# Mutating a nanobody against a DUF2384 protein

The target is a DUF2384 domain-containing protein from Oxalobacteraceae, possibly shown here as just one domain. Its site combines helical surfaces with neighbouring loops and the C-terminal tail.

Target sequence: MTSATASKIPLPELESAIETLAIQVFKMVQESGNPAGFDASSWVRHWIHLPLPALGGKTPASYLSSSEGRRFISNVLAMTQSGAYA

Starting nanobody: QVQLQESGGGLVQAGGSLRLSCAASGQTFSLIAMGWFRQAPGKEREFVALINWLIGKTYYADSVQGRFTISRDNAETTVYLQMNSLKPEDTAVYYCAADYLFLGLRASNFDYWGQGTQVTVSS

The predicted pose of the binder on its target:
């Protein structure tokens, strides 16, 4: 038994979620007027694997398997664009 | 996940200038918020300046607007606070803060902190 046989990852669904988030993040950076050199897809791929204290130590990636989880993570990112309500 | 190290504090006369640095290490690529808070003796830690890496916006406390400038290096691993026209009221320990989210400008909104650097402004 090889590791390839034991490992089943729903890569198309994960890739679709990453692409959707990347489109959202790119739009946020584009609207701020500073998109030069920014790779939204690469940024999202790194960010979703970070354990976040605000998420109880879970990663954003752990939410992406459901539509509710994807919506939640999208909202978290949207709040970051508007989060300066000091 | 990220470690922060401040430097550049010291003693300066009123009207003078100082430049603080905050070097970030670890998982820095995904940081969204990085900035500065300060705490004078007997007071709560208060917001000074912040940059949002993702959208490039800067934010300043009213008390420092026009005197302090936050900036970052080309590699985006170090944040600077240029402090001009310093006043005795600016005397405090200055802390670098960072987070992978940006949900507000209160100290409670930040999960990662440096050890602090003392700035003392004499009259």
């Amino acid at each position: 038994m090889t590791s390839a046989t034991a490992s089943k990852i729903p890569l198309p669904e994960l890739e679709s979620a990453i692409e959707t988030l990347a489109i959202q993040v790119f739009k946020m950076v584009q609207e701020s007027g500073n998109p030069a050199g920014f790779d939204a897809s690469s940024w999202v791929r790194h960010w979703i694997h970070l354990p976040l204290p605000a998420l109880g130590g879970k990663t954003p990636a752990s939410y992406l398997s459901s539509s509710e989880g994807r919506r939640f993570i999208s909202n978290v990112l949207a709040m970051t664009q508007s989060g300066a309500y000091a | 996940q990220v470690q922060l190290q401040e430097s550049g504090g010291g003693l300066v006369q009123a009207g003078g200038s100082l430049r603080l640095s905050c070097a970030a290490s670890g998982q820095t690529f995904s940081l969204i918020a990085m900035g500065w808070f300060r705490q004078a003796p007997g007071k709560e830690r208060e917001f000074v300046a912040l940059i949002n890496w993702l959208i490039g916006k800067t934010y300043y406390a009213d008390s420092v607007q026009g005197r302090f400038t936050i900036s970052r290096d080309n590699a985006e691993t170090t944040v600077y606070l240029q402090m001009n026209s310093l006043k005795p009221e600016d005397t405090a320990v200055y802390y670098c803060a960072a987070d992978y989210l940006f949900l507000g400008l209160r100290a409670s909104n930040f999960d990662y902190w440096g050890q602090g650097t003392q700035v003392t402004v004499s009259s």

The target's helices supply Val25, Val29, Trp43, His46, Trp47, Val76 and Thr80, among others. Its loops add Phe38 and the stretch from Leu50 to Ala54, and its tail begins at Gly83. Numbering is sequential along each chain, with no antibody scheme applied.

All structures and effects described here are computational predictions about the interface, and none is measured. Each candidate mutates the working design, the best nanobody so far, and is compared with it.

## Gly104→Gln

What happens when this CDR3 glycine gains a polar side chain?

Result: The mutation is predicted to diminish binding. Gly104 grazes target Gly83, whereas glutamine finds no steady partner, and the nanobody's Gln27 loses contact with target Leu50. The loop may benefit from glycine's flexibility, so glycine stays.

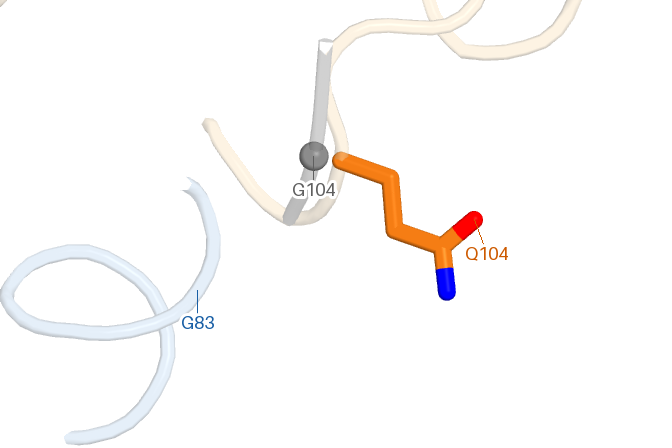
Gly104→Gln near target Gly83, with the old side chain gray, the new one orange and target residues blue. Here and below, any dashes link polar atoms that lie close in one sampled model; only those that persist from model to model count as bonds in the text.

## Leu54→Asn

How does a polar residue of similar size fare in CDR2?

Result: The predicted effect is strongly negative, and no reliable binding pose emerges. Leu54 nestles among target Val25, Val29, Phe38 and Trp43. An amide there would probably give up water without finding replacement hydrogen bonds.

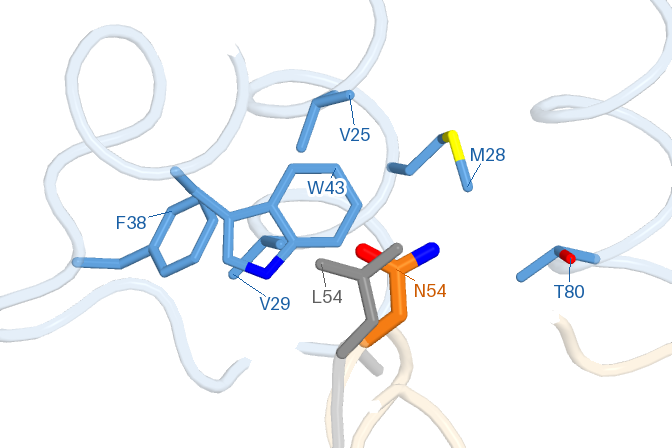
Leu54→Asn, overlaid on the earlier pose, with target Val25, Val29, Phe38 and Trp43.

## Leu54→Phe

What about an aromatic ring at the same position?

Result: This candidate is predicted to bind worse. Phenylalanine keeps leucine's four partners and adds target Met28, while the nanobody's Leu105 reaches target Tyr85. The added contacts do not explain the decline, though the patch may fit leucine's shape better. Leu54 stays.

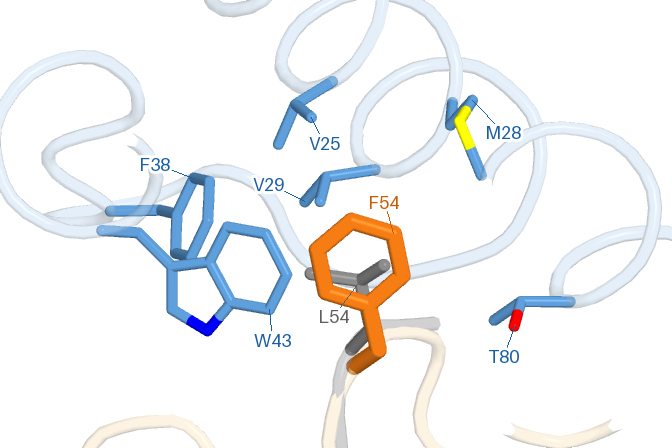
Leu54→Phe beside target Val25, Met28, Val29, Phe38 and Trp43.

## Ser30→His and Leu101→Val

What follows from a larger residue in CDR1 and a smaller one in CDR3?

Result: The pair is expected to hurt badly and is dropped. Ser30 lies against target Trp47 and hydrogen-bonds to its backbone, while Leu101 touches target Leu52. The variant's placement is uncertain, and this candidate alone cannot separate the two mutations.

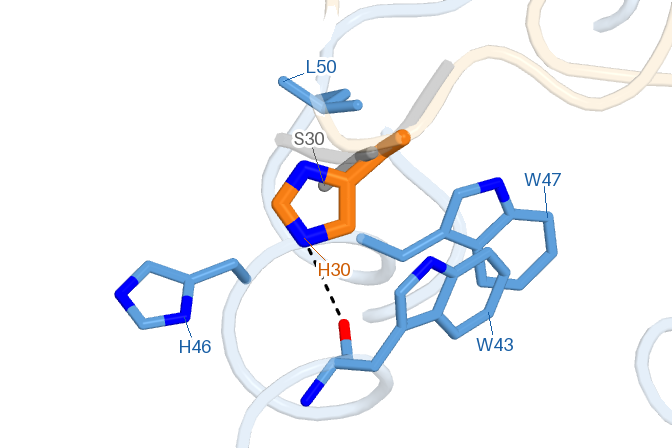
Ser30→His near target Trp43, His46, Trp47 and Leu50.

## Leu101→Val

What does the CDR3 mutation do by itself?

Result: It is predicted to boost binding and enters the working design. Leucine's contact with target Leu52 gives way to light touches on target Trp47, Leu52, Ala54, Val76 and Thr80, and the nanobody's Ser30 loses its hydrogen bond. These contacts do not explain the gain, although a shorter side chain may settle more easily. The comparison also implicates His30 in the previous candidate's decline.

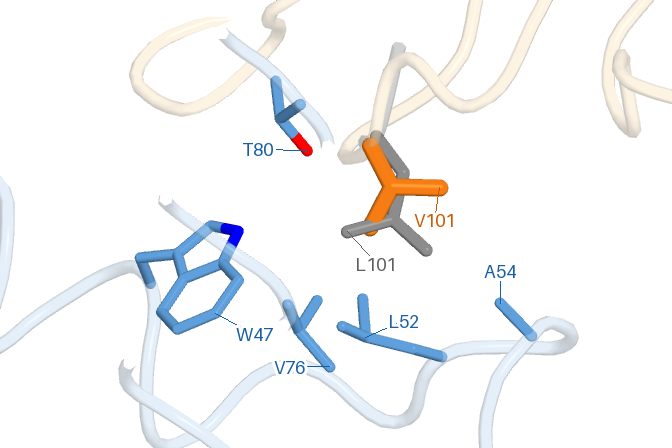
Leu101→Val among target Trp47, Leu52, Ala54, Val76 and Thr80.

## Tyr59→Phe, Tyr100→Asn and Leu103→Val

What is the effect of trimming one CDR2 and two CDR3 side chains?

Result: Binding is predicted to be much worse, with no dependable pose. Tyr59 hydrogen-bonds to the backbone of target Ala84, which a phenylalanine side chain cannot do. Tyr100 covers target Leu50 and Leu52, and Leu103 meets target Met79, so shortening either could sacrifice nonpolar contact. Any of the three may contribute, and none is kept.

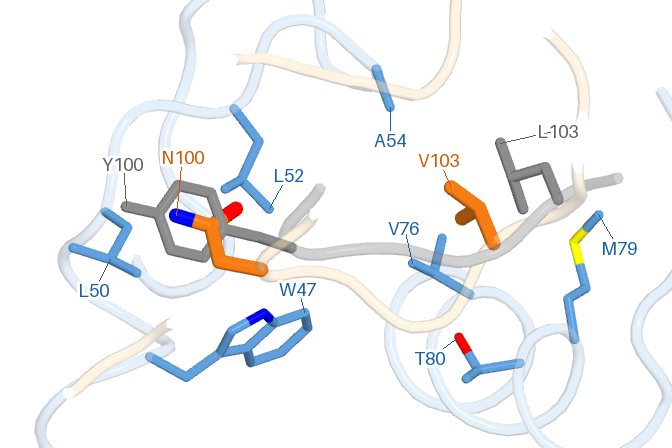
Tyr100→Asn and Leu103→Val near target Trp47, Leu50, Leu52 and Met79.

## Leu54→Tyr, Lys57→Tyr and Phe102→Met

How do two CDR2 tyrosines fare alongside a CDR3 methionine?

Result: The set is predicted to be very harmful and is discarded. In the working design, Leu54 occupies its nonpolar patch, Lys57 brushes target Tyr85, and Phe102 rests on target Thr80 and Gly83. Given the phenylalanine result, a ring at 54 is a plausible culprit, but the uncertain pose and simultaneous mutations leave this open.

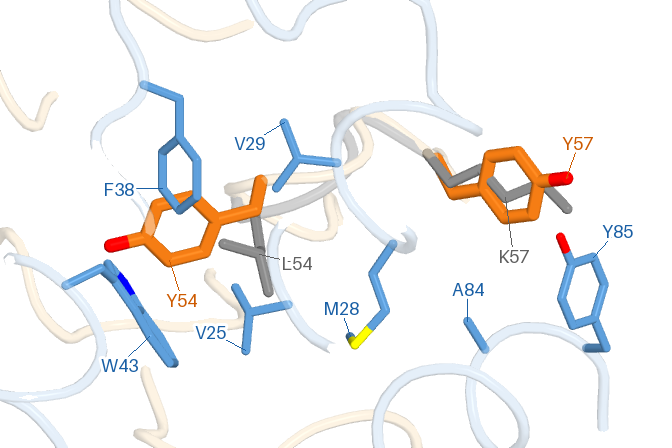
Leu54→Tyr and Lys57→Tyr, overlaid on the earlier pose, with target Val25, Phe38, Trp43 and Tyr85.

## Asn52→Thr, Lys57→Leu and Tyr59→His

What happens when three CDR2 residues change together?

Result: The predicted effect is sharply negative, and the complex cannot be modelled reliably. Asn52 and Lys57 only skim target Thr80 and Tyr85, respectively, while Tyr59 contacts and hydrogen-bonds to target Ala84. The shorter histidine might miss that bond, but its share is unknown. All three original residues stay.

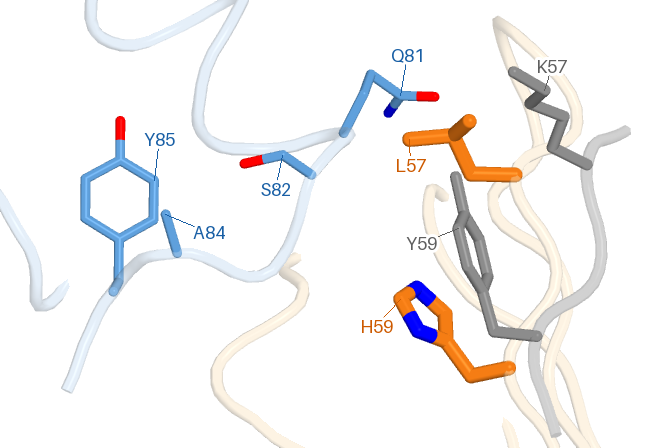
Tyr59→His and Lys57→Leu near target Gln81, Ser82, Ala84 and Tyr85.

## Ser30→Ile and Val101→Leu

How does a branched CDR1 residue combine with a return to leucine in CDR3?

Result: The combination is predicted to diminish binding greatly and is set aside. Ile30 extends serine's contact with target Trp47 to Trp43, His46 and Leu50. Leu101 meets target Trp47 and Leu52, while the nanobody's Tyr112 loses target Pro53. Restoring leucine undoes an earlier gain, and isoleucine may add crowding.

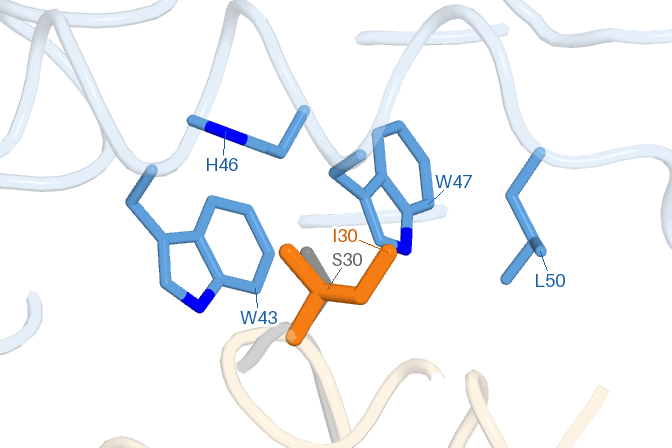
Ser30→Ile beside target Trp43, His46, Trp47 and Leu50.

## Phe29→Thr and Val101→Asn

What do small polar residues do at these CDR1 and CDR3 positions?

Result: They are expected to hurt considerably and leave the pose in doubt. Phe29 lies against the rings of target Trp43 and His46, and Val101 sits in largely nonpolar surroundings. Both replacements seem poor chemical matches, though their effects cannot be separated. Neither is kept.

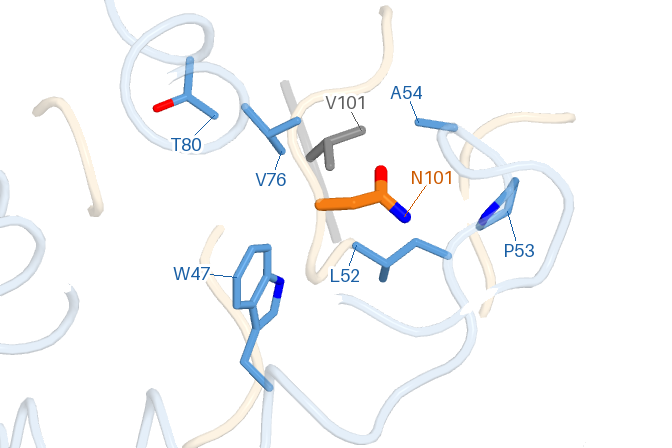
Val101→Asn near target Trp47, Leu52, Pro53, Ala54 and Val76.

## Phe29→Val, Tyr59→Met and Tyr112→Val

What if each CDR trades a ring for a nonaromatic, hydrophobic side chain?

Result: This nanobody is predicted to bind far worse, without a trustworthy pose, and is dropped. The rings it gives up meet target Trp43 and His46 (Phe29), Ala84 (Tyr59) and Pro53 (Tyr112). Hydrophobicity alone may not replace their broad, flat surfaces, but no single loss can be blamed.

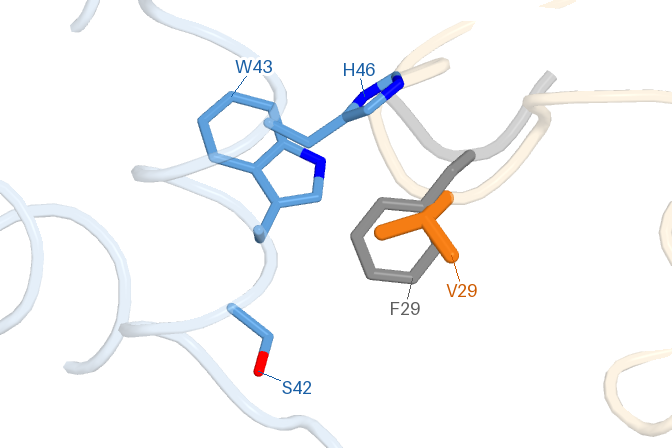
Phe29→Val beside target Ser42, Trp43 and His46.

## Phe102→Ser

How does a small hydroxyl side chain compare with this CDR3 ring?

Result: Serine is predicted to be very harmful. Phe102 contacts target Thr80 and Gly83, and its backbone hydrogen-bonds to Thr80. Ser102 still touches Thr80 but hydrogen-bonds to target Tyr85 instead, which the nanobody's Leu105 now also contacts. These new interactions apparently cannot repay the lost nonpolar bulk and original bond, so serine is rejected.

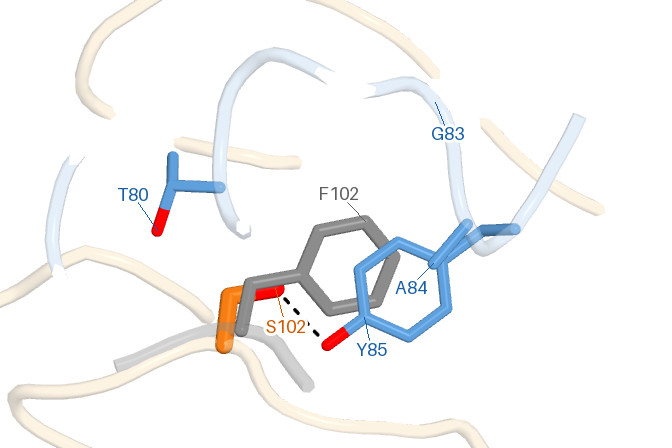
Phe102→Ser near target Thr80, Gly83, Ala84 and Tyr85.

## Leu54→Pro and Val101→Phe

What comes of proline in CDR2 with phenylalanine in CDR3?

Result: The pair is predicted to diminish binding severely, and no credible pose is found. Proline restricts the backbone and lacks leucine's reach toward target Val25 and Phe38. Phenylalanine might crowd the space valine occupies near target Trp47 and Leu52. Either could be responsible, and both are dropped.

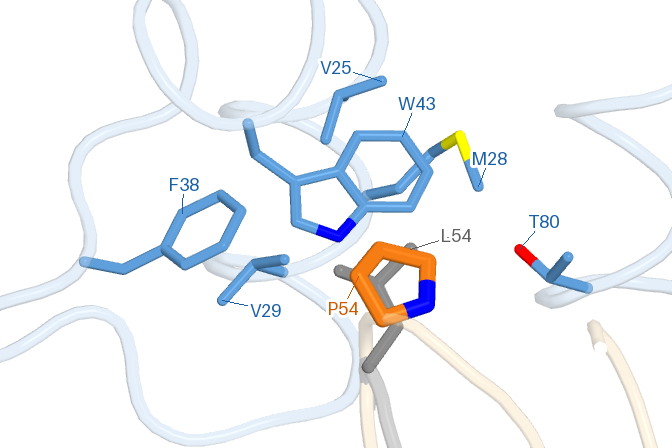
Leu54→Pro near target Val25, Val29, Phe38 and Trp43.

## Phe102→Asn and Tyr112→Arg

How do an amide and a positive charge fare in place of two CDR3 rings?

Result: They are expected to hurt greatly and are not adopted. Phe102 covers target Thr80 and Gly83, and Tyr112 leans on target Pro53. The variant's own contacts are uncertain. The outcome echoes that of polar serine at 102, although arginine may contribute too.

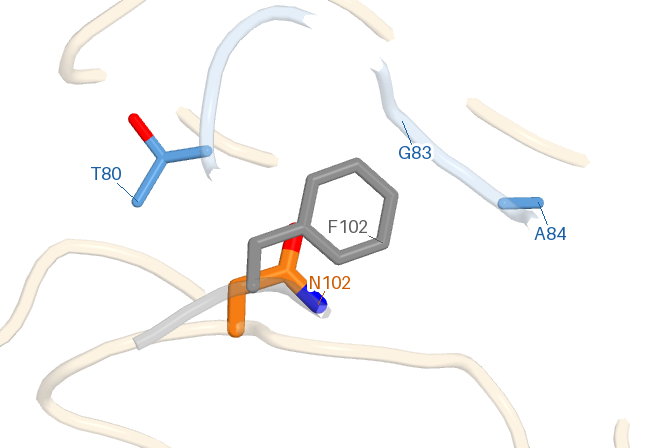
Phe102→Asn near target Thr80, Gly83 and Ala84.

## Gln27→Asp, Phe29→Tyr and Phe102→Leu

What follows from an acid and a tyrosine in CDR1, plus leucine in CDR3?

Result: The predicted effect is positive, and all three join the working design. Position 27 exchanges contact with target Leu50 for a hydrogen bond to target His46, a suitable partner for a carboxylate. Tyr29 preserves the ring contacts with target Trp43 and His46. Leu102 keeps nonpolar bulk on target Thr80, though the backbone bond and Gly83 contact lapse. The nanobody's Ile55 and Val101 also gain contact with target Gln81 and Val76, respectively. The credit belongs to the set as a whole.

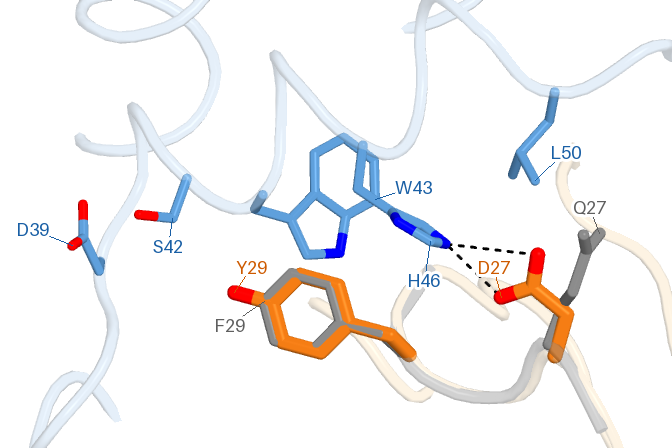
Phe29→Tyr and Gln27→Asp near target Asp39, Ser42, Trp43, His46 and Leu50.

## Asp111→Gly and Tyr112→Phe

What does removing a charge and a hydroxyl from the end of CDR3 do?

Result: The pair is predicted to be harmless, with binding about the same, so the working design stands. Position 111 largely withdraws from target Pro53, while position 112 moves from a light touch to firmer contact with it. The two shifts may offset each other.

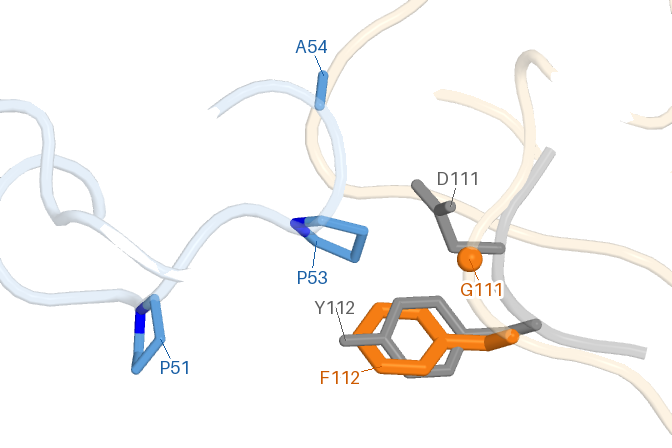
Asp111→Gly and Tyr112→Phe beside target Pro51, Pro53 and Ala54.

## Ile55→His, Gly104→Met and Leu105→Trp

How do bulkier residues in CDR2 and CDR3 fare?

Result: This candidate is predicted to bind much worse and is discarded. Ile55 contacts target Met28, Ser32 and Gln81, whereas histidine meets Met28 and Thr80 and makes a backbone hydrogen bond to Ser32. Met104 and Trp105, like their predecessors, merely graze the target. The nanobody's Leu54 gains target Met28, but its Tyr59 loses target Gly83. The added bulk may disturb the fit near the tail, though no mutation is isolated.

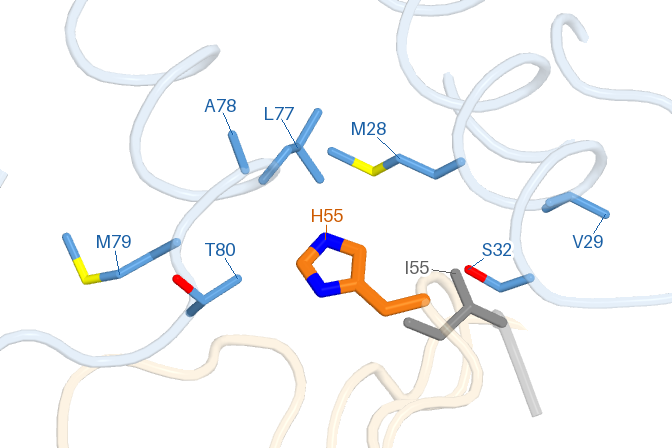
Ile55→His near target Met28, Val29, Ser32 and Thr80.

## Ser30→Val, Leu102→Ser and Leu105→Val

What happens with valine in CDR1 and two shorter CDR3 side chains?

Result: The predicted effect is heavily negative, and nothing carries forward. Val30 adds target His46 and Leu50 to serine's partners, Trp43 and Trp47. Ser102 still touches target Thr80, while Val105 loses leucine's faint contact with the tail. Serine at 102 is a likely contributor given its earlier result, and Val30 may crowd its neighbours.

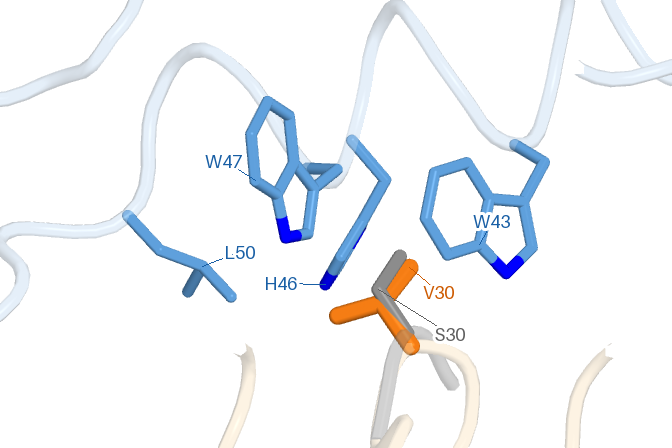
Ser30→Val beside target Trp43, His46, Trp47 and Leu50.

## Trp53→Leu and Asp111→Ala

What is the effect of a smaller CDR2 residue together with an uncharged one in CDR3?

Result: The pair is expected to help and becomes the working design. Neither tryptophan nor leucine at nanobody position 53 holds steady contact with the target. Ala111, like aspartate, rests against target Pro53. A methyl group may suit that nonpolar ring better than a charge, but the unchanged contacts do not explain the gain or show which mutation supplies it.

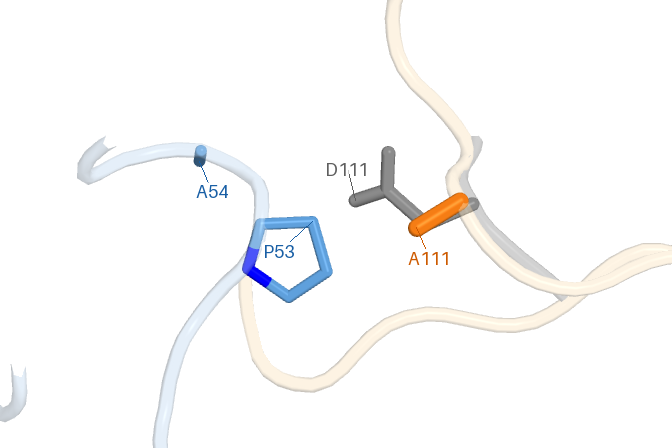
Asp111→Ala beside target Pro53 and Ala54.

## What the target wants from a binder

The best design overall carries Gln27→Asp, Phe29→Tyr, Trp53→Leu, Leu101→Val, Phe102→Leu and Asp111→Ala. It is predicted to bind far better than the starting nanobody, with a confidently modelled interface.

Final sequence: QVQLQESGGGLVQAGGSLRLSCAASGDTYSLIAMGWFRQAPGKEREFVALINLLIGKTYYADSVQGRFTISRDNAETTVYLQMNSLKPEDTAVYYCAADYVLLGLRASNFAYWGQGTQVTVSS

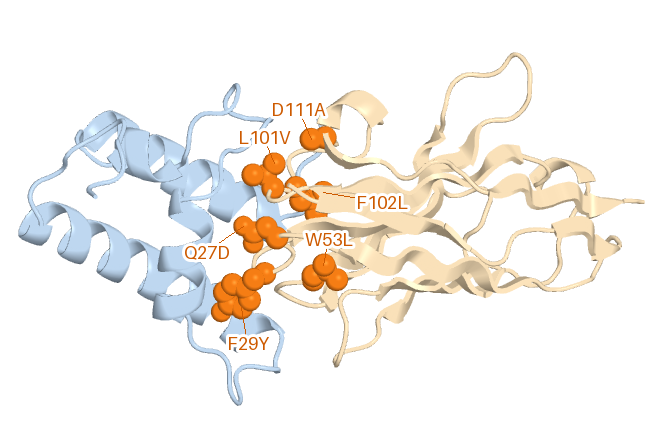
The final complex, with the target pale blue, the nanobody pale orange and side chains that differ from the start shown as orange spheres.

The predictions favor well-fitted nonpolar side chains. Single mutations give the clearest evidence: leucine at nanobody position 54 against target Val25, Val29, Phe38 and Trp43, valine at 101 near target Val76, and flexible glycine at 104. Position 102 appears to need hydrophobic bulk over target Thr80, which leucine supplies in the final design.

Combined mutations suggest, less firmly, a ring at 29 against target Trp43 and His46, aspartate at 27 to hydrogen-bond with His46, small serine at 30, and alanine at 111 beside a ring at 112 on target Pro53. The modelled interface also rests on unchanged residues. Ile32 and Asn52 meet target Thr80, Ile55 meets Met28 and Ser32, Tyr59 meets Gly83, Tyr100 covers Leu50 and Leu52, and Leu103 meets Met79.

The predictions argue against polar or aromatic replacements at 54, small polar residues at 102, and probably larger side chains at 30 and 104. They favor a close fit over simply adding contacts, since several candidates touch more of the target yet are predicted to bind worse.